The nanobody covers a mixed surface on its target, a bacterial polymerase beta nucleotidyltransferase domain-containing protein. The site spans loops, strands and helices, and includes several aspartates, a pair of lysines and two leucines. Nothing here is measured: the structures and the effects of substitutions all come from a model that predicts structure.

Target sequence: MKYGLPINTLVKIQNVFAQHPEVEQVLLYGSRAKGNYKPGSDIDLTILGSDANEQLLSLLLTQLDDLNTPYLMDVSLYSQIDSVDLKKHIDNYGQVFYSRSLK

Starting nanobody: QVQLQESGGGTVQPGGSLKLSCSAAPEIFSDNNALGWFRQAPGQEREFVAGIKLATNRAYYADSVKGRFTISRDNAMNAVYLQMNSVKAEDTAVYYCAALTDFSLSRREEDYDYWGQGTQVTVSS

Co-folded model of the target and the binder:
């Protein structure tokens, strides 16, 4: 278990991101990053990458939904977050969930 | 000390429309929180209907209501709404407003910290 999630679930989600080189890094935030999550808490992820756009995000959401996990997933582009409070939360509590392997 | 209060329930014909409101205390109506709707039909478990994250306006829906129900917010009234269109007999239930903190949302009723009293929706000919 990591972030209150089974390791198999983490790996499945990370493998979706690994298929897309536009995704440079993914940060986990919300209750799972703070450690005060509930068993059914959603998975809050935000994507870093200068080439990541809304078309990629739409594809990622479809691929993540196809994993058929029991969790709701909230996936966003960090550059498009407008909420000051949310950005502050991510900056203070965000955990690196995935980093692209550069060659 | 009422933190969430539902209103707008009533009787509606199949195929009709109804709008539910959930007024939230200012400390609950916060960008840190999500608000959602659950429903419970007689003899059934309370089930997730729709939720909205206030920081992003992102909305989530149960499969059974997608395309028919819309969740929205009203910052001036510290409220969220559930617009119910094309209602069916199976939509008959008590509808509950609920809130969850720390930028989180859940489909599980057990995870929610705050609950309203509920409002009855009855779909009948």
């Amino acid at each position: 278990m990591k972030y209150g999630l089974p390791i198999n679930t983490l790996v499945k989600i990370q493998n979706v991101f690994a298929q897309h080189p536009e995704v440079e890094q993914v940060l986990l935030y919300g209750s799972r990053a703070k450690g005060n999550y509930k068993p059914g808490s959603d998975i809050d992820l935000t994507i870093l990458g200068s080439d990541a756009n809304e078309q990629l995000l739409s594809l990622l959401l479809t691929q993540l939904d196809d994993l058929n996990t029991p969790y709701l997933m909230d996936v966003s582009l960090y550059s498009q977050i407008d909420s000051v409070d949310l950005k502050k939360h991510i900056d203070n509590y965000g955990q690196v969930f995935y980093s692209r392997s550069l060659k | 000390q009422v933190q969430l209060q539902e209103s707008g329930g009533g009787t509606v014909q199949p195929g009709g429309s109804l709008k539910l409101s959930c007024s939230a205390a200012p400390e609950i109506f916060s960008d840190n929180n999500a608000l959602g709707w659950f429903r419970q039909a007689p003899g059934q478990e309370r089930e997730f209907v729709a939720g909205i994250k206030l920081a992003t306006n992102r909305a989530y829906y149960a499969d059974s209501v997608k395309g028919r129900f819309t969740i929205s917010r009203d910052n001036a009234m510290n409220a969220v709404y559930l617009q119910m269109n094309s209602v069916k007999a199976e939509d008959t239930a008590v509808y509950y407003c609920a809130a969850l903190t720390d930028f989180s949302l859940s489909r599980r009723e057990e995870d929610y910290d705050y609950w309203g009293q509920g409002t009855q929706v009855t779909v009948s000919s």

Residues are numbered sequentially along each chain, without an antibody numbering scheme. All substitutions are in the binder, and each mutant is made from, and compared with, the best design so far.

## Mutant 1: L105F

Q: In the binder's CDR3, L105 rests against target L72 while its backbone hydrogen-bonds to target D42. What does L105F do?

A: The mutant ranks better, and L105F is carried forward. F105 keeps the contact with target L72 and the backbone-to-backbone bond with target D42, although neighboring binder residues lose their hydrogen bonds to target S31. A broad nonpolar ring may suit this leucine patch better.

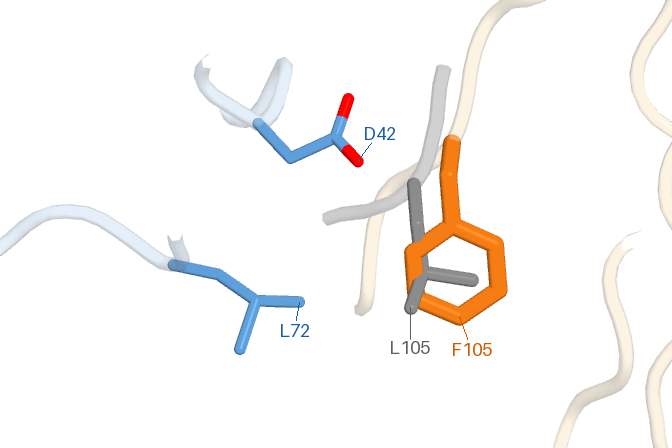
L105F beside target D42 and L72, with the old side chain gray, the new one orange and target residues blue. The close-ups each come from a single predicted structure, whose polar contacts are dashed; the text follows the consensus of the predictions, so the two can differ.

## Mutant 2: D31Y

Q: Binder D31, in CDR1, hydrogen-bonds to target S83. How does D31Y fare?

A: It ranks about the same, so aspartate stays. The tyrosine lies against target D85 instead of bonding to target S83, perhaps trading one modest contact for another.

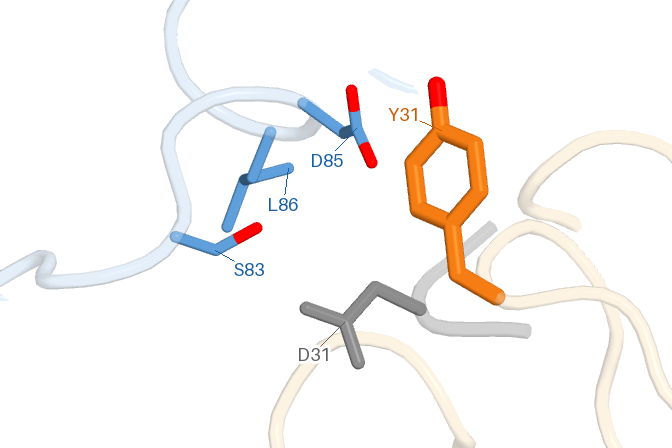
D31Y with target S83, D85 and L86.

## Mutant 3: R107S

Q: Binder R107, in CDR3, only grazes target G40. What follows from shortening it with R107S?

A: This mutant is predicted to bind worse. Serine makes glancing contact with target G40 and L72, and binder Y60 loses its hydrogen bond to target D74. The arginine's own sparse contacts do not explain the result.

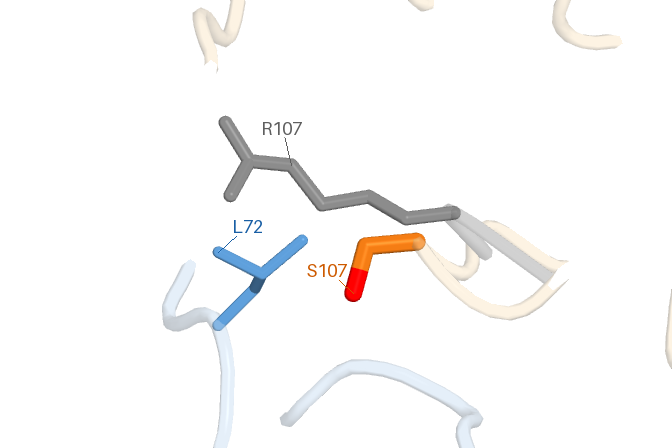
R107S near target L72.

## Mutant 4: A55L

Q: In CDR2, binder A55 sits against target L86. What is the effect of A55L?

A: The ranking is essentially unchanged, and alanine is retained. Leucine reaches both D85 and L86 of the target, but binder F103 loses its contact with that same L86. The gain and loss may cancel.

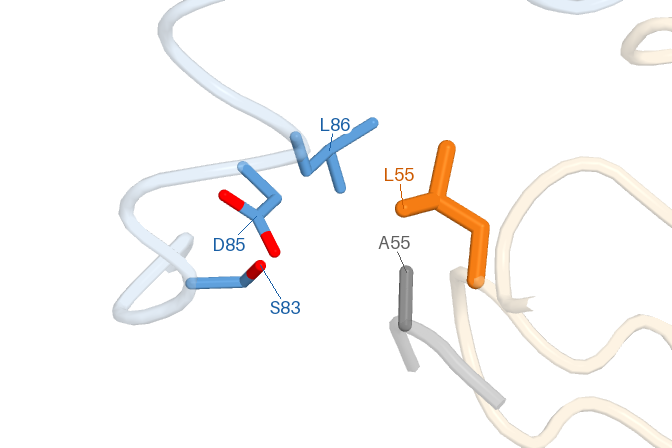
A55L alongside target S83, D85 and L86.

## Mutant 5: F105H

Q: Binder F105 leans on target L72 and pairs its backbone with that of target D42. How does F105H, a more polar ring, compare?

A: It ranks worse. Histidine adds a backbone hydrogen bond to target D42, but both it and binder Y60 lose their hold on target L72. Nonpolar contact probably counts for more here than the extra bond.

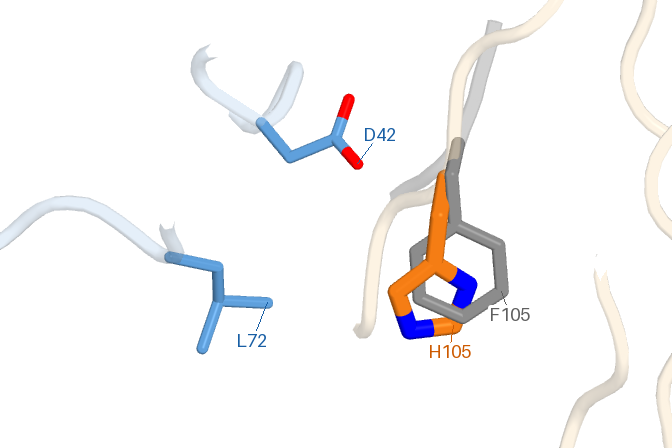
F105H with target D42 and L72.

## Mutant 6: F103M+F105W

Q: In CDR3, binder F103 lies against target D85, L86 and H89, while binder F105 meets target D42 and L72. What happens with F103M+F105W?

A: The pair ranks far worse. The model cannot place this binder reliably, so there are no new contacts to interpret. Losing one ring or enlarging the other could be responsible, but the effects cannot be separated.

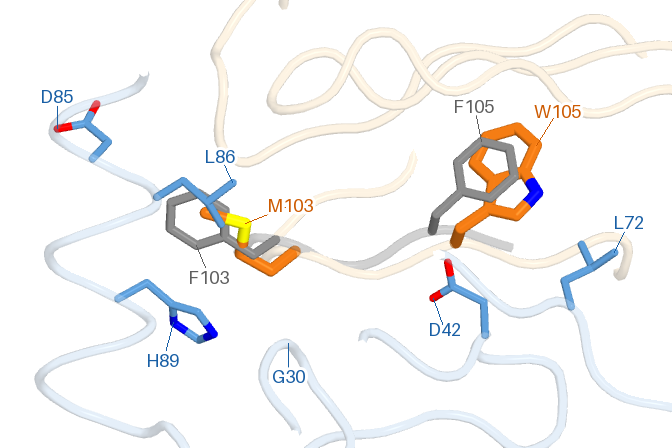
F103M+F105W with target G30, D42, L72, D85, L86 and H89.

## Mutant 7: A55N

Q: Binder A55 offers a small nonpolar surface to target L86. What does an amide do there, in A55N?

A: Binding is predicted to be worse. Asparagine only brushes target S83 and L86, and binder D31 loses its bond to that serine. A polar amide is probably a poor partner for the target's leucine, which accepts either alanine or leucine opposite it.

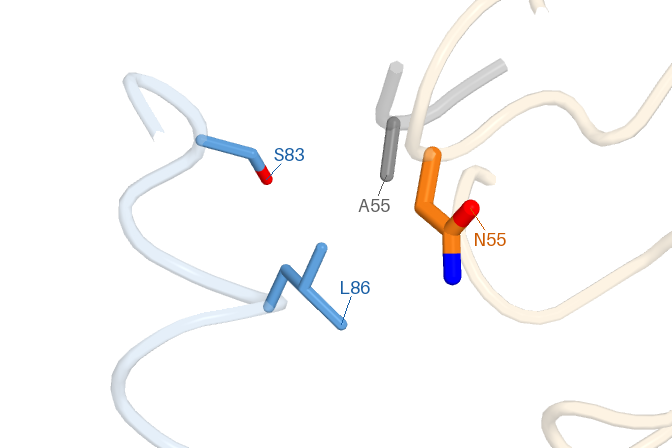
A55N near target S83 and L86.

## Mutant 8: F105N

Q: F105N puts a small amide in place of the binder ring that touches target L72, next to the backbone bond with target D42. Where does it rank?

A: It ranks far worse. Asparagine still touches both target residues and adds a backbone hydrogen bond, so contact alone does not explain the drop. The character of the side chain likely matters, since an amide offers little nonpolar surface.

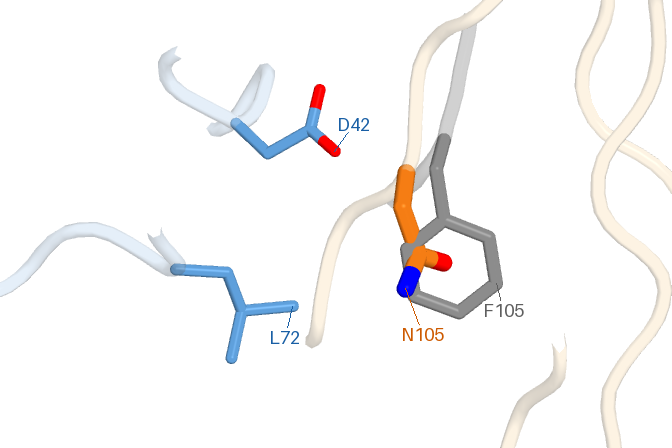
F105N beside target D42 and L72.

## Mutant 9: S106E

Q: Binder S106, in CDR3, hydrogen-bonds to the backbone of target G40. What comes of S106E?

A: The mutant is predicted to bind better, making L105F+S106E the best design so far. Glutamate lies against target K38 and S41 and forms hydrogen bonds with that serine, including its backbone. Its reach, and its negative charge near a lysine, may outweigh losses elsewhere, such as the salt bridge from binder R58 to target D74.

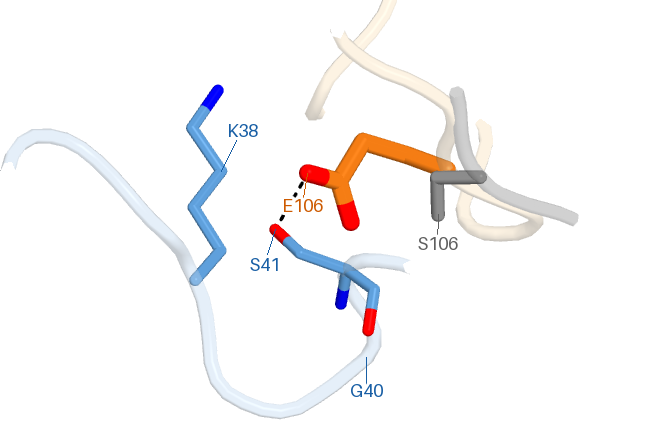
S106E with target K38, G40 and S41.

## Mutant 10: R107H

Q: In the best design so far, binder R107 now rests on target L72. How does R107H fare?

A: This substitution ranks far worse. Histidine contacts target G40 instead of L72. Together with the serine result, this suggests that arginine's length or positive charge is useful, though neither mutant distinguishes the two.

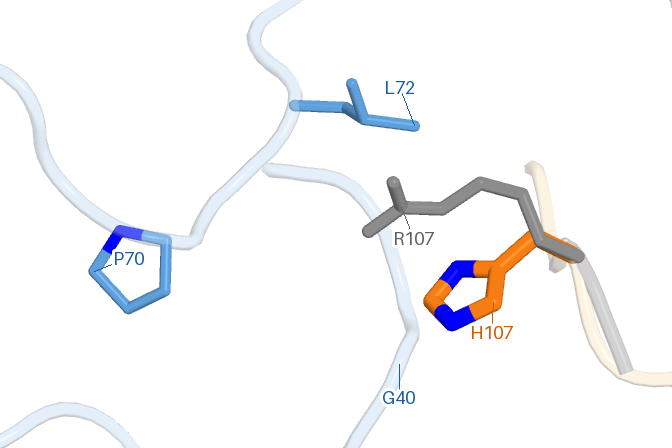
R107H with target G40, P70 and L72.

## Mutant 11: Y60N

Q: Binder Y60, in CDR2, hydrogen-bonds to target D42 and presses against both it and target L72. What does Y60N do?

A: The design is predicted to bind far worse. Asparagine scarcely reaches target L72 and loses target D42, although binder R58 regains its salt bridge to target D74. The short side chain apparently cannot replace tyrosine's combination of ring and hydroxyl.

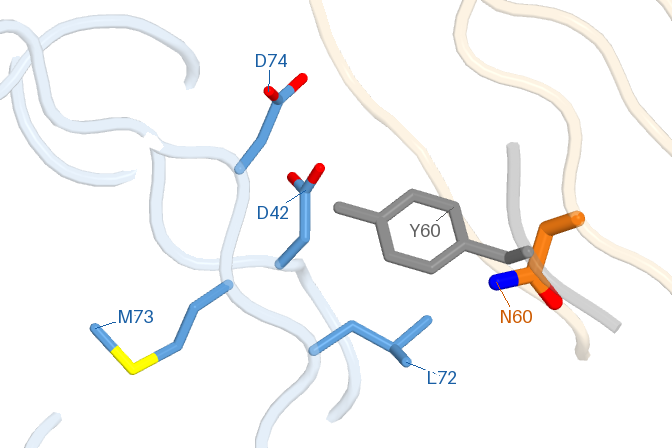
Y60N with target D42, L72, M73 and D74.

## Mutant 12: A55Y+F105S

Q: Binder A55 touches target L86, and binder F105 now lies against both D42 and L72 of the target. What is the result of A55Y+F105S?

A: Together they rank far worse. Tyrosine keeps the contact with target L86, while serine hydrogen-bonds to target D42 but loses target L72. A cost from removing the ring would fit the other mutants at 105, but neither substitution is tested alone.

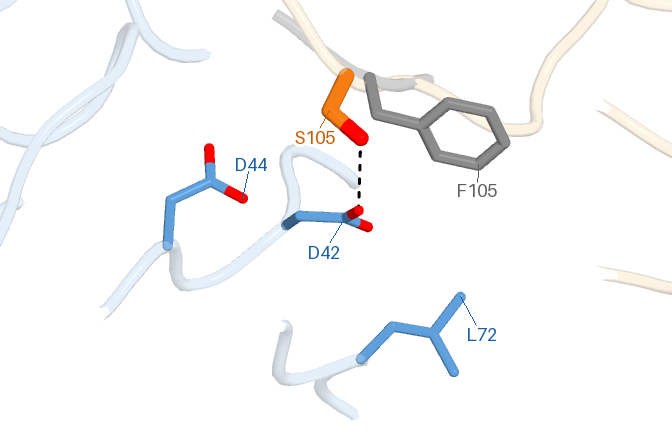
F105S with target D42, D44 and L72.

## Mutant 13: F105M

Q: With F105M, a flexible nonpolar chain replaces the binder ring against target D42 and L72. How does it compare?

A: Methionine ranks worse. It stays against target D42 and keeps the backbone pairing, but loses target L72. As with the original leucine, being nonpolar seems insufficient, and phenylalanine's flat, rigid shape may fit better.

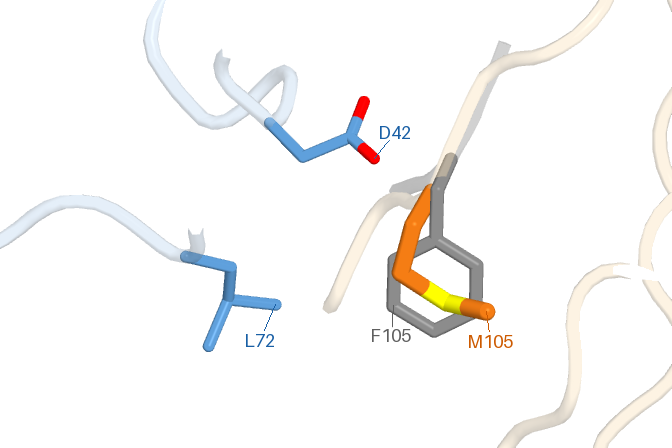
F105M beside target D42 and L72.

## Mutant 14: R108K

Q: Binder R108, in CDR3, just skims target K38. What is the effect of R108K?

A: The two designs rank about level, and arginine stays. Lysine makes no lasting contact with the target. Exchanging one positive side chain for another at such a peripheral position probably disturbs little.

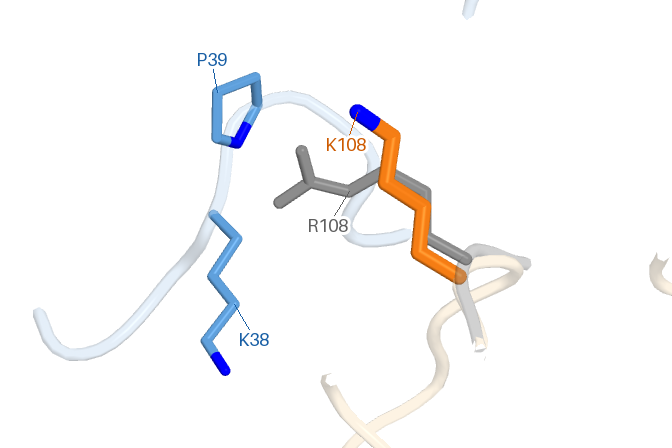
R108K near target K38 and P39.

## Mutant 15: F103H

Q: Binder F103 sits against the helical target residues D85, L86 and H89. What happens with F103H?

A: It is predicted to bind worse. Of those three target residues, histidine keeps only H89, although new hydrogen bonds form elsewhere along CDR3. The smaller, more polar ring probably covers this patch less well.

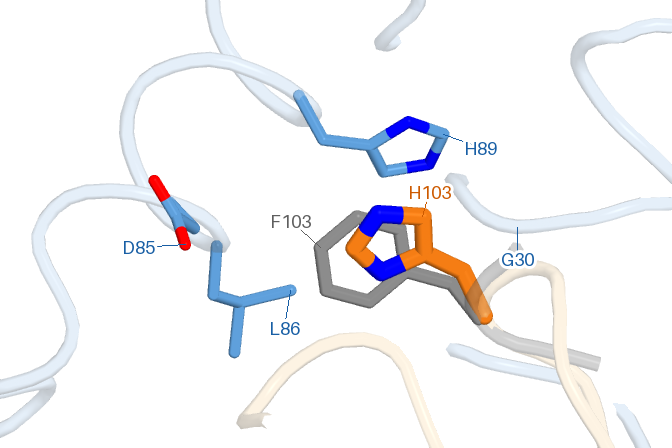
F103H with target G30, D85, L86 and H89.

## Mutant 16: D111E

Q: Binder D111, in CDR3, touches target K38 and forms a salt bridge with it. How does D111E, one carbon longer, fare?

A: The longer acid ranks worse. It still touches target K38, but the salt bridge disappears, as does binder E106's contact with that lysine. The pairing appears to depend on geometry as well as charge.

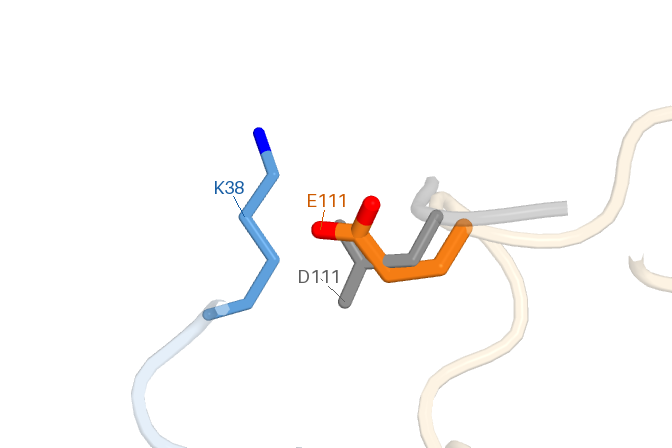
D111E beside target K38.

## Mutant 17: N33Y+T56R

Q: Binder N33, in CDR1, has no stable contact with the target, while binder T56, in CDR2, touches and hydrogen-bonds to target D74. What does N33Y+T56R do?

A: The pair ranks better, and both substitutions are kept. Y33 likewise finds no stable partner on the target. R56 forms a salt bridge with target D74, hydrogen-bonds to the backbone of target V75, and lies against target D74, S76 and L86. A long, positive side chain plausibly suits this acidic site, but without single mutants the gain belongs to the pair.

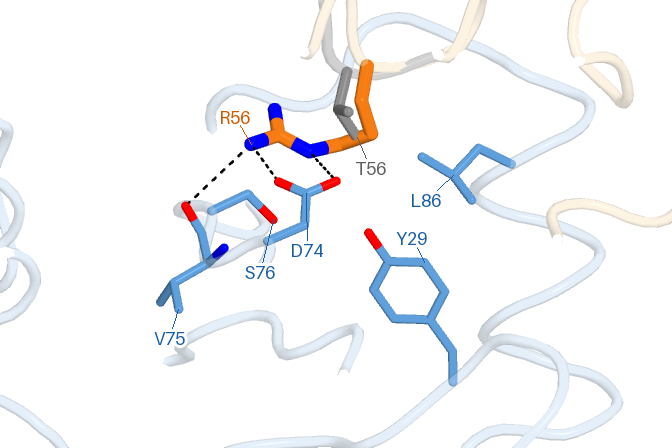
T56R with target Y29, D74, V75, S76 and L86.

## What the predictions favor

The best design overall carries N33Y+T56R+L105F+S106E. It ranks far better than the starting nanobody, and its interface is predicted with confidence.

Final nanobody: QVQLQESGGGTVQPGGSLKLSCSAAPEIFSDNYALGWFRQAPGQEREFVAGIKLARNRAYYADSVKGRFTISRDNAMNAVYLQMNSVKAEDTAVYYCAALTDFSFERREEDYDYWGQGTQVTVSS

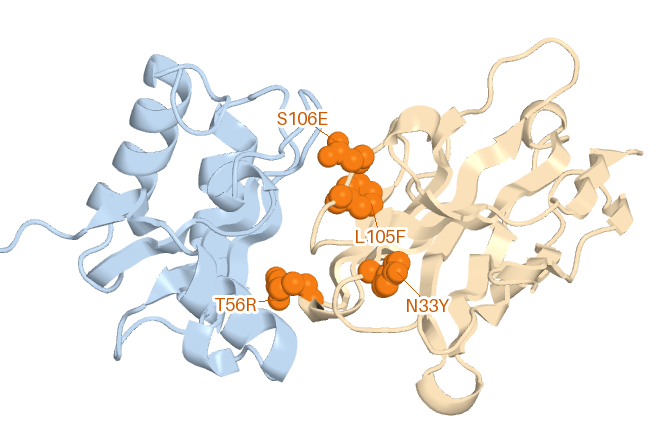
The whole final complex, with the target pale blue, the binder pale orange and the side chains that differ from the start as orange spheres.

The predictions favor aromatic side chains against the target's two leucines: binder F103 at target L86, and binder F105 and Y60 at target L72, where both also hydrogen-bond to target D42. Binder R107 joins the latter patch and is preferred to serine or histidine. At binder position 55, alanine is enough and leucine is tolerated.

Around these patches, the favored design matches the target's charges. Binder K53, which is never varied, forms salt bridges with target D42, D44 and D74, and binder R56 and R58 also pair with target D74. Acidic residues face the target's lysines: binder D102, also unvaried, at target K34, and binder E106 and D111 at target K38, with the glutamate also bonding to target S41.

The predictions argue against smaller polar replacements for the rings at binder positions 60, 103 and 105, even when new hydrogen bonds appear. They also disfavor methionine at 105, asparagine at 55 and a longer acid at 111.